Mutations in a minibinder against an HPr domain-containing protein

The target is the HPr domain-containing protein of Mageeibacillus indolicus.

Target sequence: MKIGKILFKSTTDIVNFVHIVNRYPYRIDLVSGNYRVDGKSIMGIFSLPLSTAVQFEIYADDCTDLTQALQPFVVA

Starting binder sequence: STALVEVLISKKGTVFFKTLAKEPLRLVIRAKPEGDRYKITFRDLQRRAEYIDVEDQGETKRYPVINGVAVFTVKDSGYPYTGVTIRLHLKN

Structure prediction before any mutation:
């Protein structure tokens, strides 16, 4: 399982993120406080607070292609 | 004072939005698909907004709110949903 943190600066970032993630086969969850949402669900992600960094969890042993594609959103 | 409104628009023009404000807002936001753009009708039912800044895929434009209404267009993202950020500038 690969873990990292991302920040959505706007709803446009959410749209771009979901488009990227849906091109890959891996399961990905986003976690923000008490909320856990499917990283491939735009309406799920839209429900999250935008001003706060969220944690992603990718359930795969090798997901380097996806983590590289997510770099524009990564904050730590 | 300002308030932030985050908007999602579907291909058919269905609008989902949420407000990021300390004060209650009563807004109606409608979208109509028009080619490669959406025509947005923004209505502030409380007539508190003087103008809005609309961010559309990295570009920001300012619109006056006249009698509680602003009408503008935003670009279709090409994805199933289009994201728009609206910043309201409210009267004191």

Every structure and outcome described here is computed, and no binding has been measured.

1. V7L+F17A+Y79L. In the starting binder, Val7 grazes target Thr11 and Phe46, Phe17 grazes Phe46, and the loop residue Tyr79 rests against target Val15 and His19. The design ranks higher than the start and is carried forward. Leu79 keeps both of the tyrosine's partners, while Leu7 and Ala17 remain marginal. An aliphatic side chain appears sufficient at position 79, but the contacts do not explain the gain.

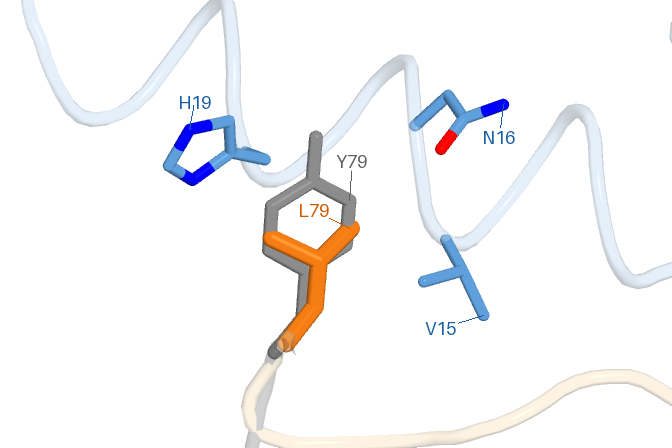
Y79L beside target Val15, Asn16 and His19, with the old side chain in gray, the new one in orange and target residues in blue. The close-ups each come from a single predicted structure, whose polar contacts are dashed; the discussion ignores those that don't recur across predictions.

2. L7T+L8R+G83E+T85S. On the binder's first strand, Leu7 brushes target Thr11, and Leu8 lies against Thr11, Ile42 and Phe46. On its eighth strand, the Gly83 backbone hydrogen-bonds to target Thr12, and Thr85 skims Ser10. The design ranks far lower than the best design so far, and no reliable complex is predicted. Arginine brings charge to a largely nonpolar patch and glutamate may crowd the backbone contact, though neither is tested alone.

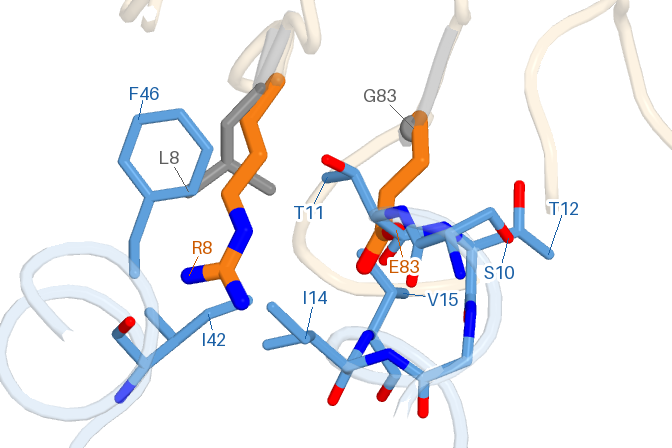
L8R and G83E overlaid on the earlier pose, near target Thr11, Thr12, Ile42 and Phe46.

3. E6A+L8V+F16Y+K18L. Binder Glu6 contacts target Ser10, Thr11 and Leu50 and hydrogen-bonds to Thr11, while Leu8 covers Thr11, Ile42 and Phe46. On the binder's second strand, Phe16 meets target Met43 and Phe46, and Lys18 touches Phe46 and Leu50 and hydrogen-bonds to the backbone of Phe46, Ser47 and Leu48. This combination underperforms badly in silico and leaves the binding mode uncertain. Leucine cannot supply lysine's side-chain hydrogen bonds, and valine has less reach than Leu8, so either could contribute.

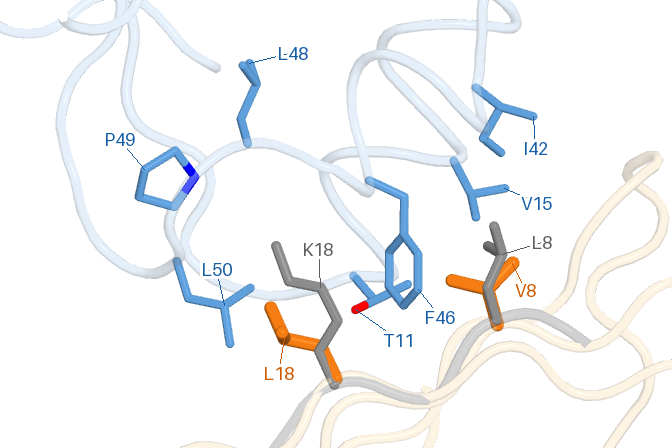
K18L and L8V overlaid on the earlier pose, near target Ile42, Phe46 and Leu48.

4. E6Q+L7W+G83S. Binder Glu6 and the Gly83 backbone hydrogen-bond to target Thr11 and Thr12, respectively, and Leu7 only brushes Thr11. Together the mutations are expected to reduce affinity sharply. The model finds no dependable placement for the binder, so the cause is unclear. The bulky tryptophan may be hard to accommodate, as may even a small side chain at position 83.

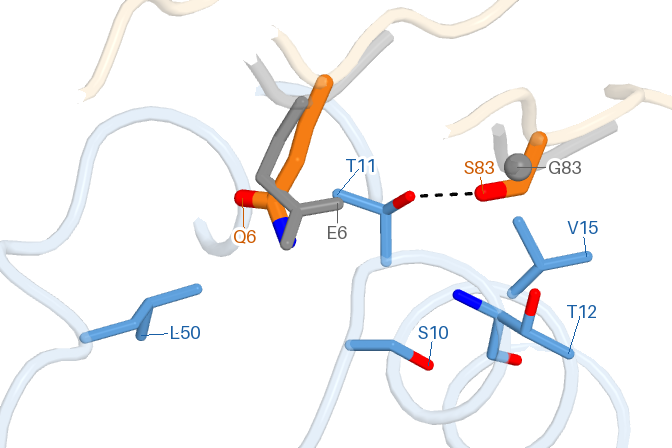
E6Q and G83S near target Ser10, Thr11, Thr12 and Val15.

5. E6D+F16M+Y81L. Binder Glu6 lies against target Ser10, Thr11 and Leu50, Phe16 against Met43 and Phe46, and Tyr81 against Ile42. The design ranks lower. Asp6 retains a hydrogen bond to Thr11 and meets Phe46, Met16 keeps only Met43, and Leu81 stays on Ile42. Elsewhere, binder Gln57 reaches target Thr12, and binder Val84 and Thr85 gain hydrogen bonds to Thr11. Replacing two aromatic rings may cost more than these additions return.

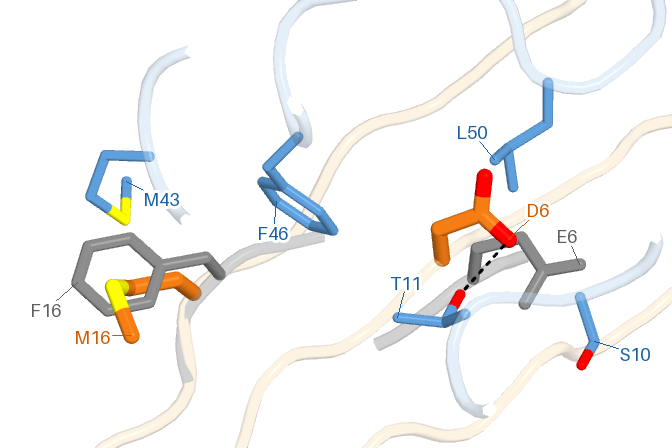
E6D and F16M near target Thr11, Met43, Phe46 and Leu50.

6. E6L+L7H+L8W+F16Q. Binder Glu6 hydrogen-bonds to target Thr11, which Leu7 grazes, while Leu8 and Phe16 between them cover the nonpolar Ile42, Met43 and Phe46. In silico, the design underperforms by a wide margin and yields no trustworthy complex. Tryptophan may overfill the space that leucine occupies, and the polar glutamine is probably a poor partner for methionine and phenylalanine.

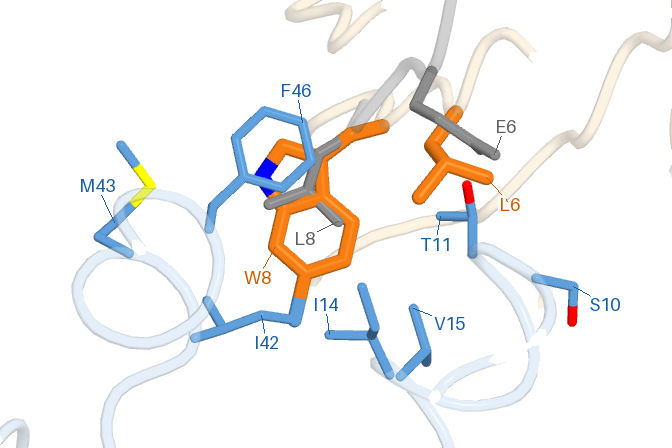
L8W and E6L near target Thr11, Ile42, Met43 and Phe46.

7. L8F+F16A+T82M. Binder Leu8 sits against target Thr11, Ile42 and Phe46, Phe16 against Met43 and Phe46, and Thr82 at the fringe of Val15. The design ranks far lower, with no convincing arrangement of the two chains. All three replacements are nonpolar, which suggests that shape matters too. A rigid ring at position 8 may fit poorly, and alanine at 16 removes most of the surface offered to Met43.

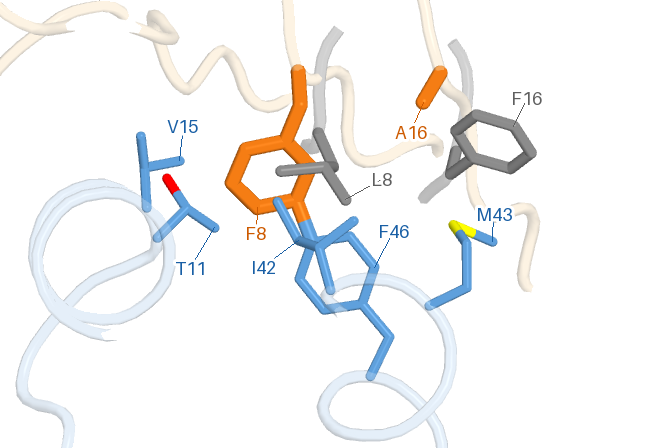
L8F and F16A near target Ile42, Met43 and Phe46.

8. E6A. Binder Glu6 contacts target Ser10, Thr11 and Leu50 and hydrogen-bonds to both the side chain and backbone of Thr11. This single mutation is expected to enhance affinity greatly, and the design becomes the best so far. Ala6 rests on target Phe46, which binder Phe16 no longer contacts. The binder's Val84 backbone now hydrogen-bonds to Thr11, and Thr85 bonds to that residue's backbone and side chain.

Removing the long, charged glutamate apparently lets the eighth strand take over at Thr11. The shorter Asp6 in design 5 accompanies a similar shift. The poor result of design 3, which also contains E6A, probably stems from its other mutations.

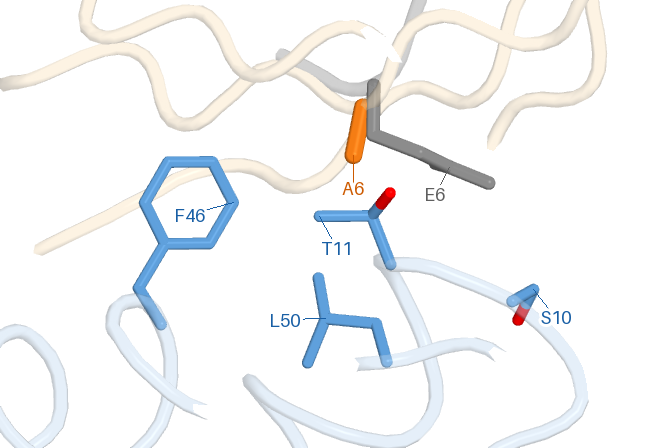
E6A near target Ser10, Thr11, Phe46 and Leu50.

9. A6P+L7V+T19P+Y38F. Binder Ala6 rests on target Phe46, Leu7 grazes Thr11 and Phe46, and Thr19 and Tyr38 make no persistent contact with the target. The design ranks lower than the best design so far. Pro6 keeps Phe46 and adds Leu50, and the other positions show no change in contacts. The cost may lie within the binder, since proline lacks a backbone NH and both prolines fall in strands.

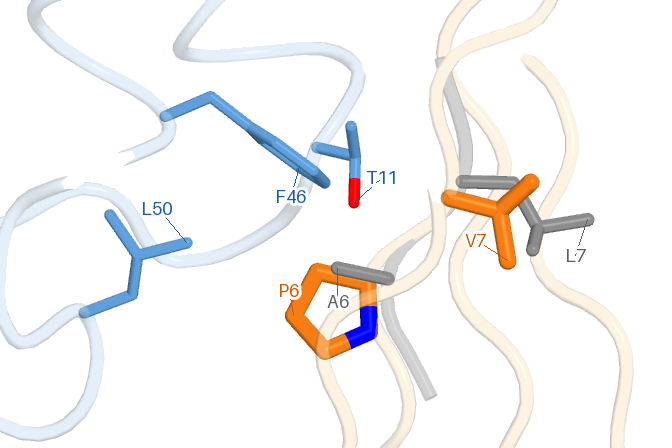
A6P and L7V near target Thr11, Phe46 and Leu50.

10. L7V+R26P+P64E. Binder Leu7 lightly touches target Thr11 and Phe46, whereas Arg26 in a loop and Pro64 on the sixth strand have no regular target partner. The ranking is essentially unchanged, and the design is not carried forward. Val7 makes the same slight contacts, and neither Pro26 nor Glu64 engages the target, consistent with the neutral result.

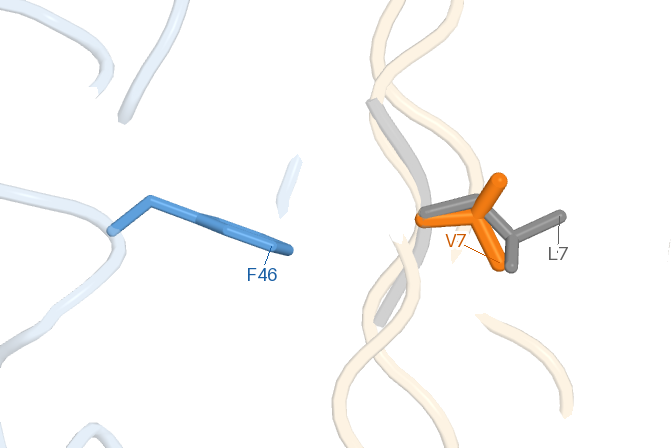
L7V beside target Phe46.

11. L7V+I40V+E55D+P80E. Binder Leu7 skims target Thr11 and Phe46, Glu55 skims Ser10 and Thr12, and Ile40 and Pro80 form no lasting target contact. The design outperforms the best design so far in silico and replaces it. Val7 behaves like the leucine, Asp55 grazes only Ser10, and Val40 and Glu80 stay out of the interface. These contacts do not account for the gain. L7V also occurs in designs 9 and 10, so it is unlikely to be the sole cause.

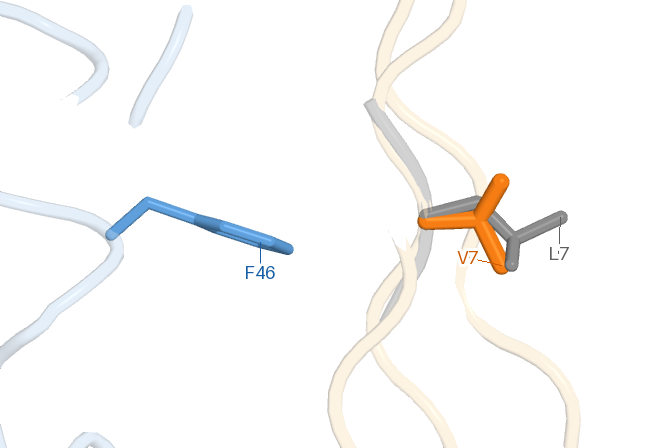
L7V shown with target Phe46.

12. F16T+Y81F+G83R. Binder Phe16 contacts target Met43, Tyr81 now spans Ile42 and Met43, and the Gly83 backbone hydrogen-bonds to Thr12. A large reduction in affinity is expected, and the predicted complex is unreliable. Threonine offers Met43 less nonpolar surface, and arginine may obstruct the close approach that glycine permits, but the effects cannot be separated.

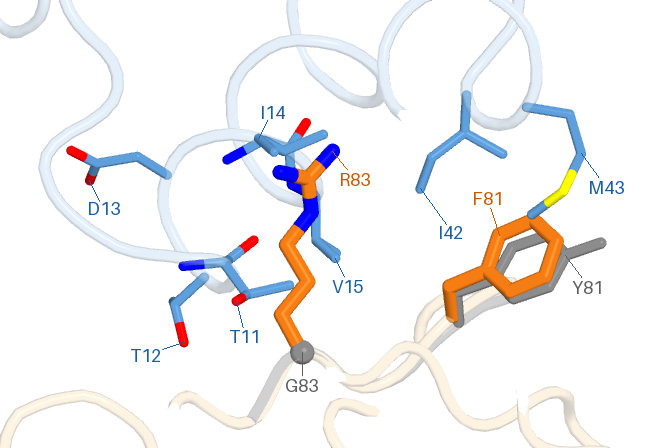
G83R and Y81F overlaid on the earlier pose, near target Thr12, Val15, Ile42 and Met43.

13. F16L+L20I+D55S+Y81F. Binder Phe16 lies against target Met43, the loop residue Leu20 against Leu50, and Tyr81 against Ile42 and Met43, while Asp55 grazes Ser10. The design ranks far lower. Leu16 keeps Met43, but Ile20 only brushes Leu50, Ser55 loses Ser10, and Phe81 retains only Ile42. Binder Gln57 exchanges its packing against target Thr12 for a backbone hydrogen bond. Although the mutations are fairly conservative, several small losses of fit may add up.

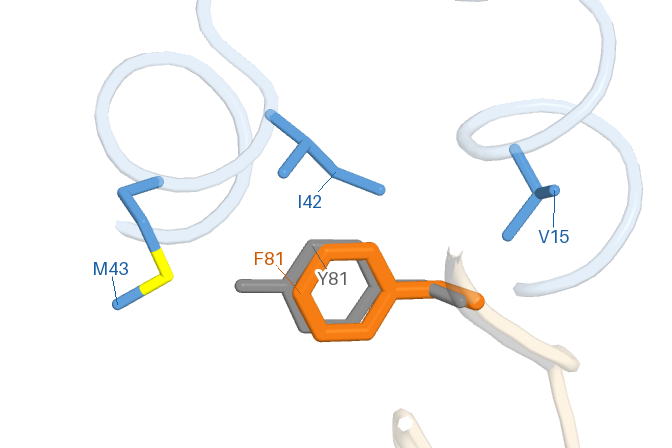
Y81F near target Val15, Ile42 and Met43.

14. T14E+L20H+G83A. Binder Thr14 has no consistent target partner, Leu20 contacts target Leu50, and the Gly83 backbone hydrogen-bonds to Thr12. The design strongly underperforms in silico. Glu14 remains uninvolved and His20 keeps Leu50, while Ala83 presses against Thr11, Thr12 and Val15 without the glycine's hydrogen bond.

Binder Val84 also loses its bond to target Thr11, Lys18 its bond to the Phe46 backbone, and Gln57 its contact with Thr12. The added methyl group may wedge the surfaces apart, although G83A is not tested alone.

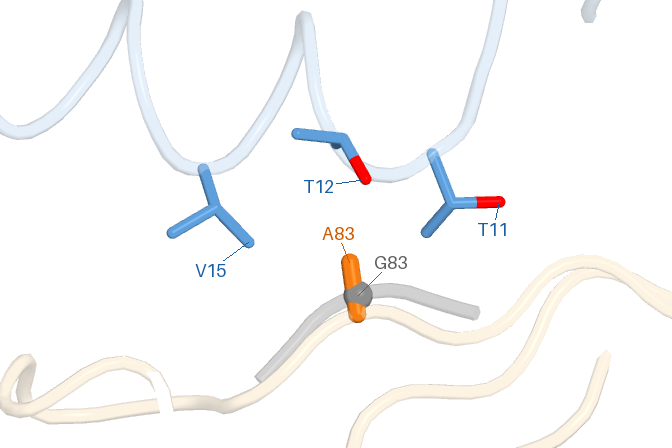
G83A near target Thr11, Thr12 and Val15.

15. K18V+G83H+T85L. All three binder residues form hydrogen bonds with the target: Lys18 to the backbone of Phe46, Ser47 and Leu48, Gly83 to Thr12, and Thr85 to Thr11. The design ranks far lower, and its position on the target cannot be predicted with confidence. Valine and leucine have no polar side-chain groups to maintain these bonds, and histidine probably crowds position 83.

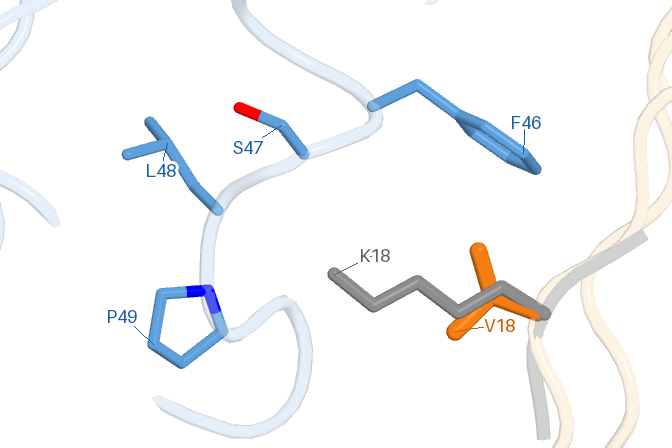
K18V overlaid on the earlier pose, near target Phe46, Ser47, Leu48 and Pro49.

16. Y81D. Binder Tyr81, on the eighth strand, covers target Ile42 and Met43. On its own, this mutation is expected to reduce affinity substantially. Asp81 still touches Ile42 but loses Met43, and it places a charge against a nonpolar surface. Phe81 in design 13 also misses Met43, suggesting that tyrosine's full length may matter as well as its ring.

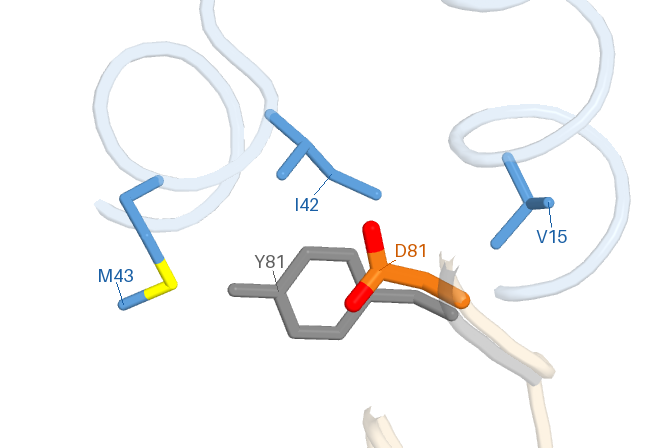
Y81D near target Val15, Ile42 and Met43.

17. K18G. Binder Lys18 lies along target Phe46 and hydrogen-bonds to the backbone of Phe46, Ser47 and Leu48. The design falls far lower in the ranking. Gly18 loses these bonds and only grazes Phe46. Lysine probably suits this site because its hydrocarbon stem can lie on the ring while its amino group reaches backbone carbonyls at the end of a target helix. Glycine may also weaken the binder's strand.

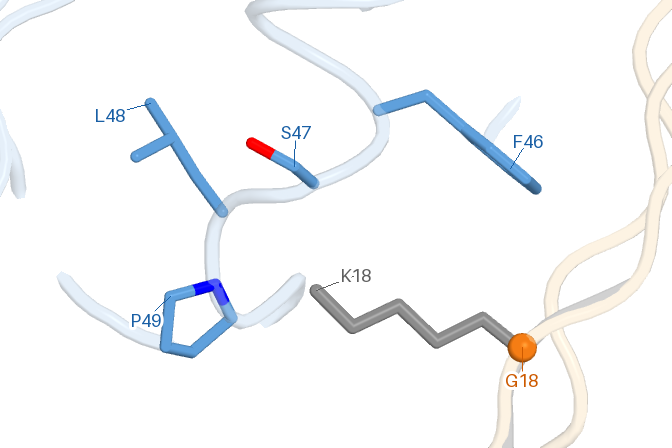
K18G near target Phe46, Ser47, Leu48 and Pro49.

The best design overall is design 11, which ranks far higher than the start and has a confidently predicted interface. It carries E6A+F17A+I40V+E55D+Y79L+P80E, with position 7 restored to valine.

Final binder sequence: STALVAVLISKKGTVFAKTLAKEPLRLVIRAKPEGDRYKVTFRDLQRRAEYIDVDDQGETKRYPVINGVAVFTVKDSGLEYTGVTIRLHLKN

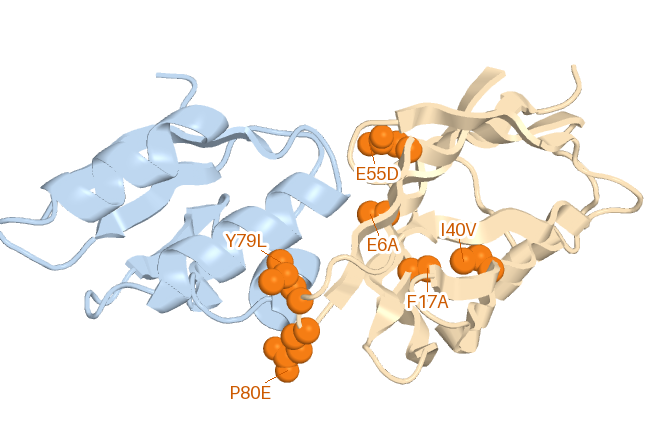
The final complex, with the target in pale blue, the binder in pale orange and side chains that differ from the start as orange spheres.

The predictions favor a binder that covers the target's nonpolar Ile42, Met43 and Phe46 with well-fitting side chains: leucine at position 8, phenylalanine at 16 and tyrosine at 81. Alanine is preferred to glutamate at 6, apparently leaving target Thr11 available to binder Val84 and Thr85. Position 18 favors lysine, which reaches the target backbone from Phe46 to Leu48, and position 83 favors glycine beside target Thr12. At the edges, binder Leu20 meets target Leu50, Gln57 meets Thr12, and Leu79 meets Val15 and His19.

The predictions argue against charge on the nonpolar patch, loss of the Lys18 side chain, any of the side chains tried at 83, reshaping of positions 8 and 16, and prolines in the first two strands. The preferences at 6, 18 and 81 are supported by single mutations, whereas the others rest on combinations and are less certain.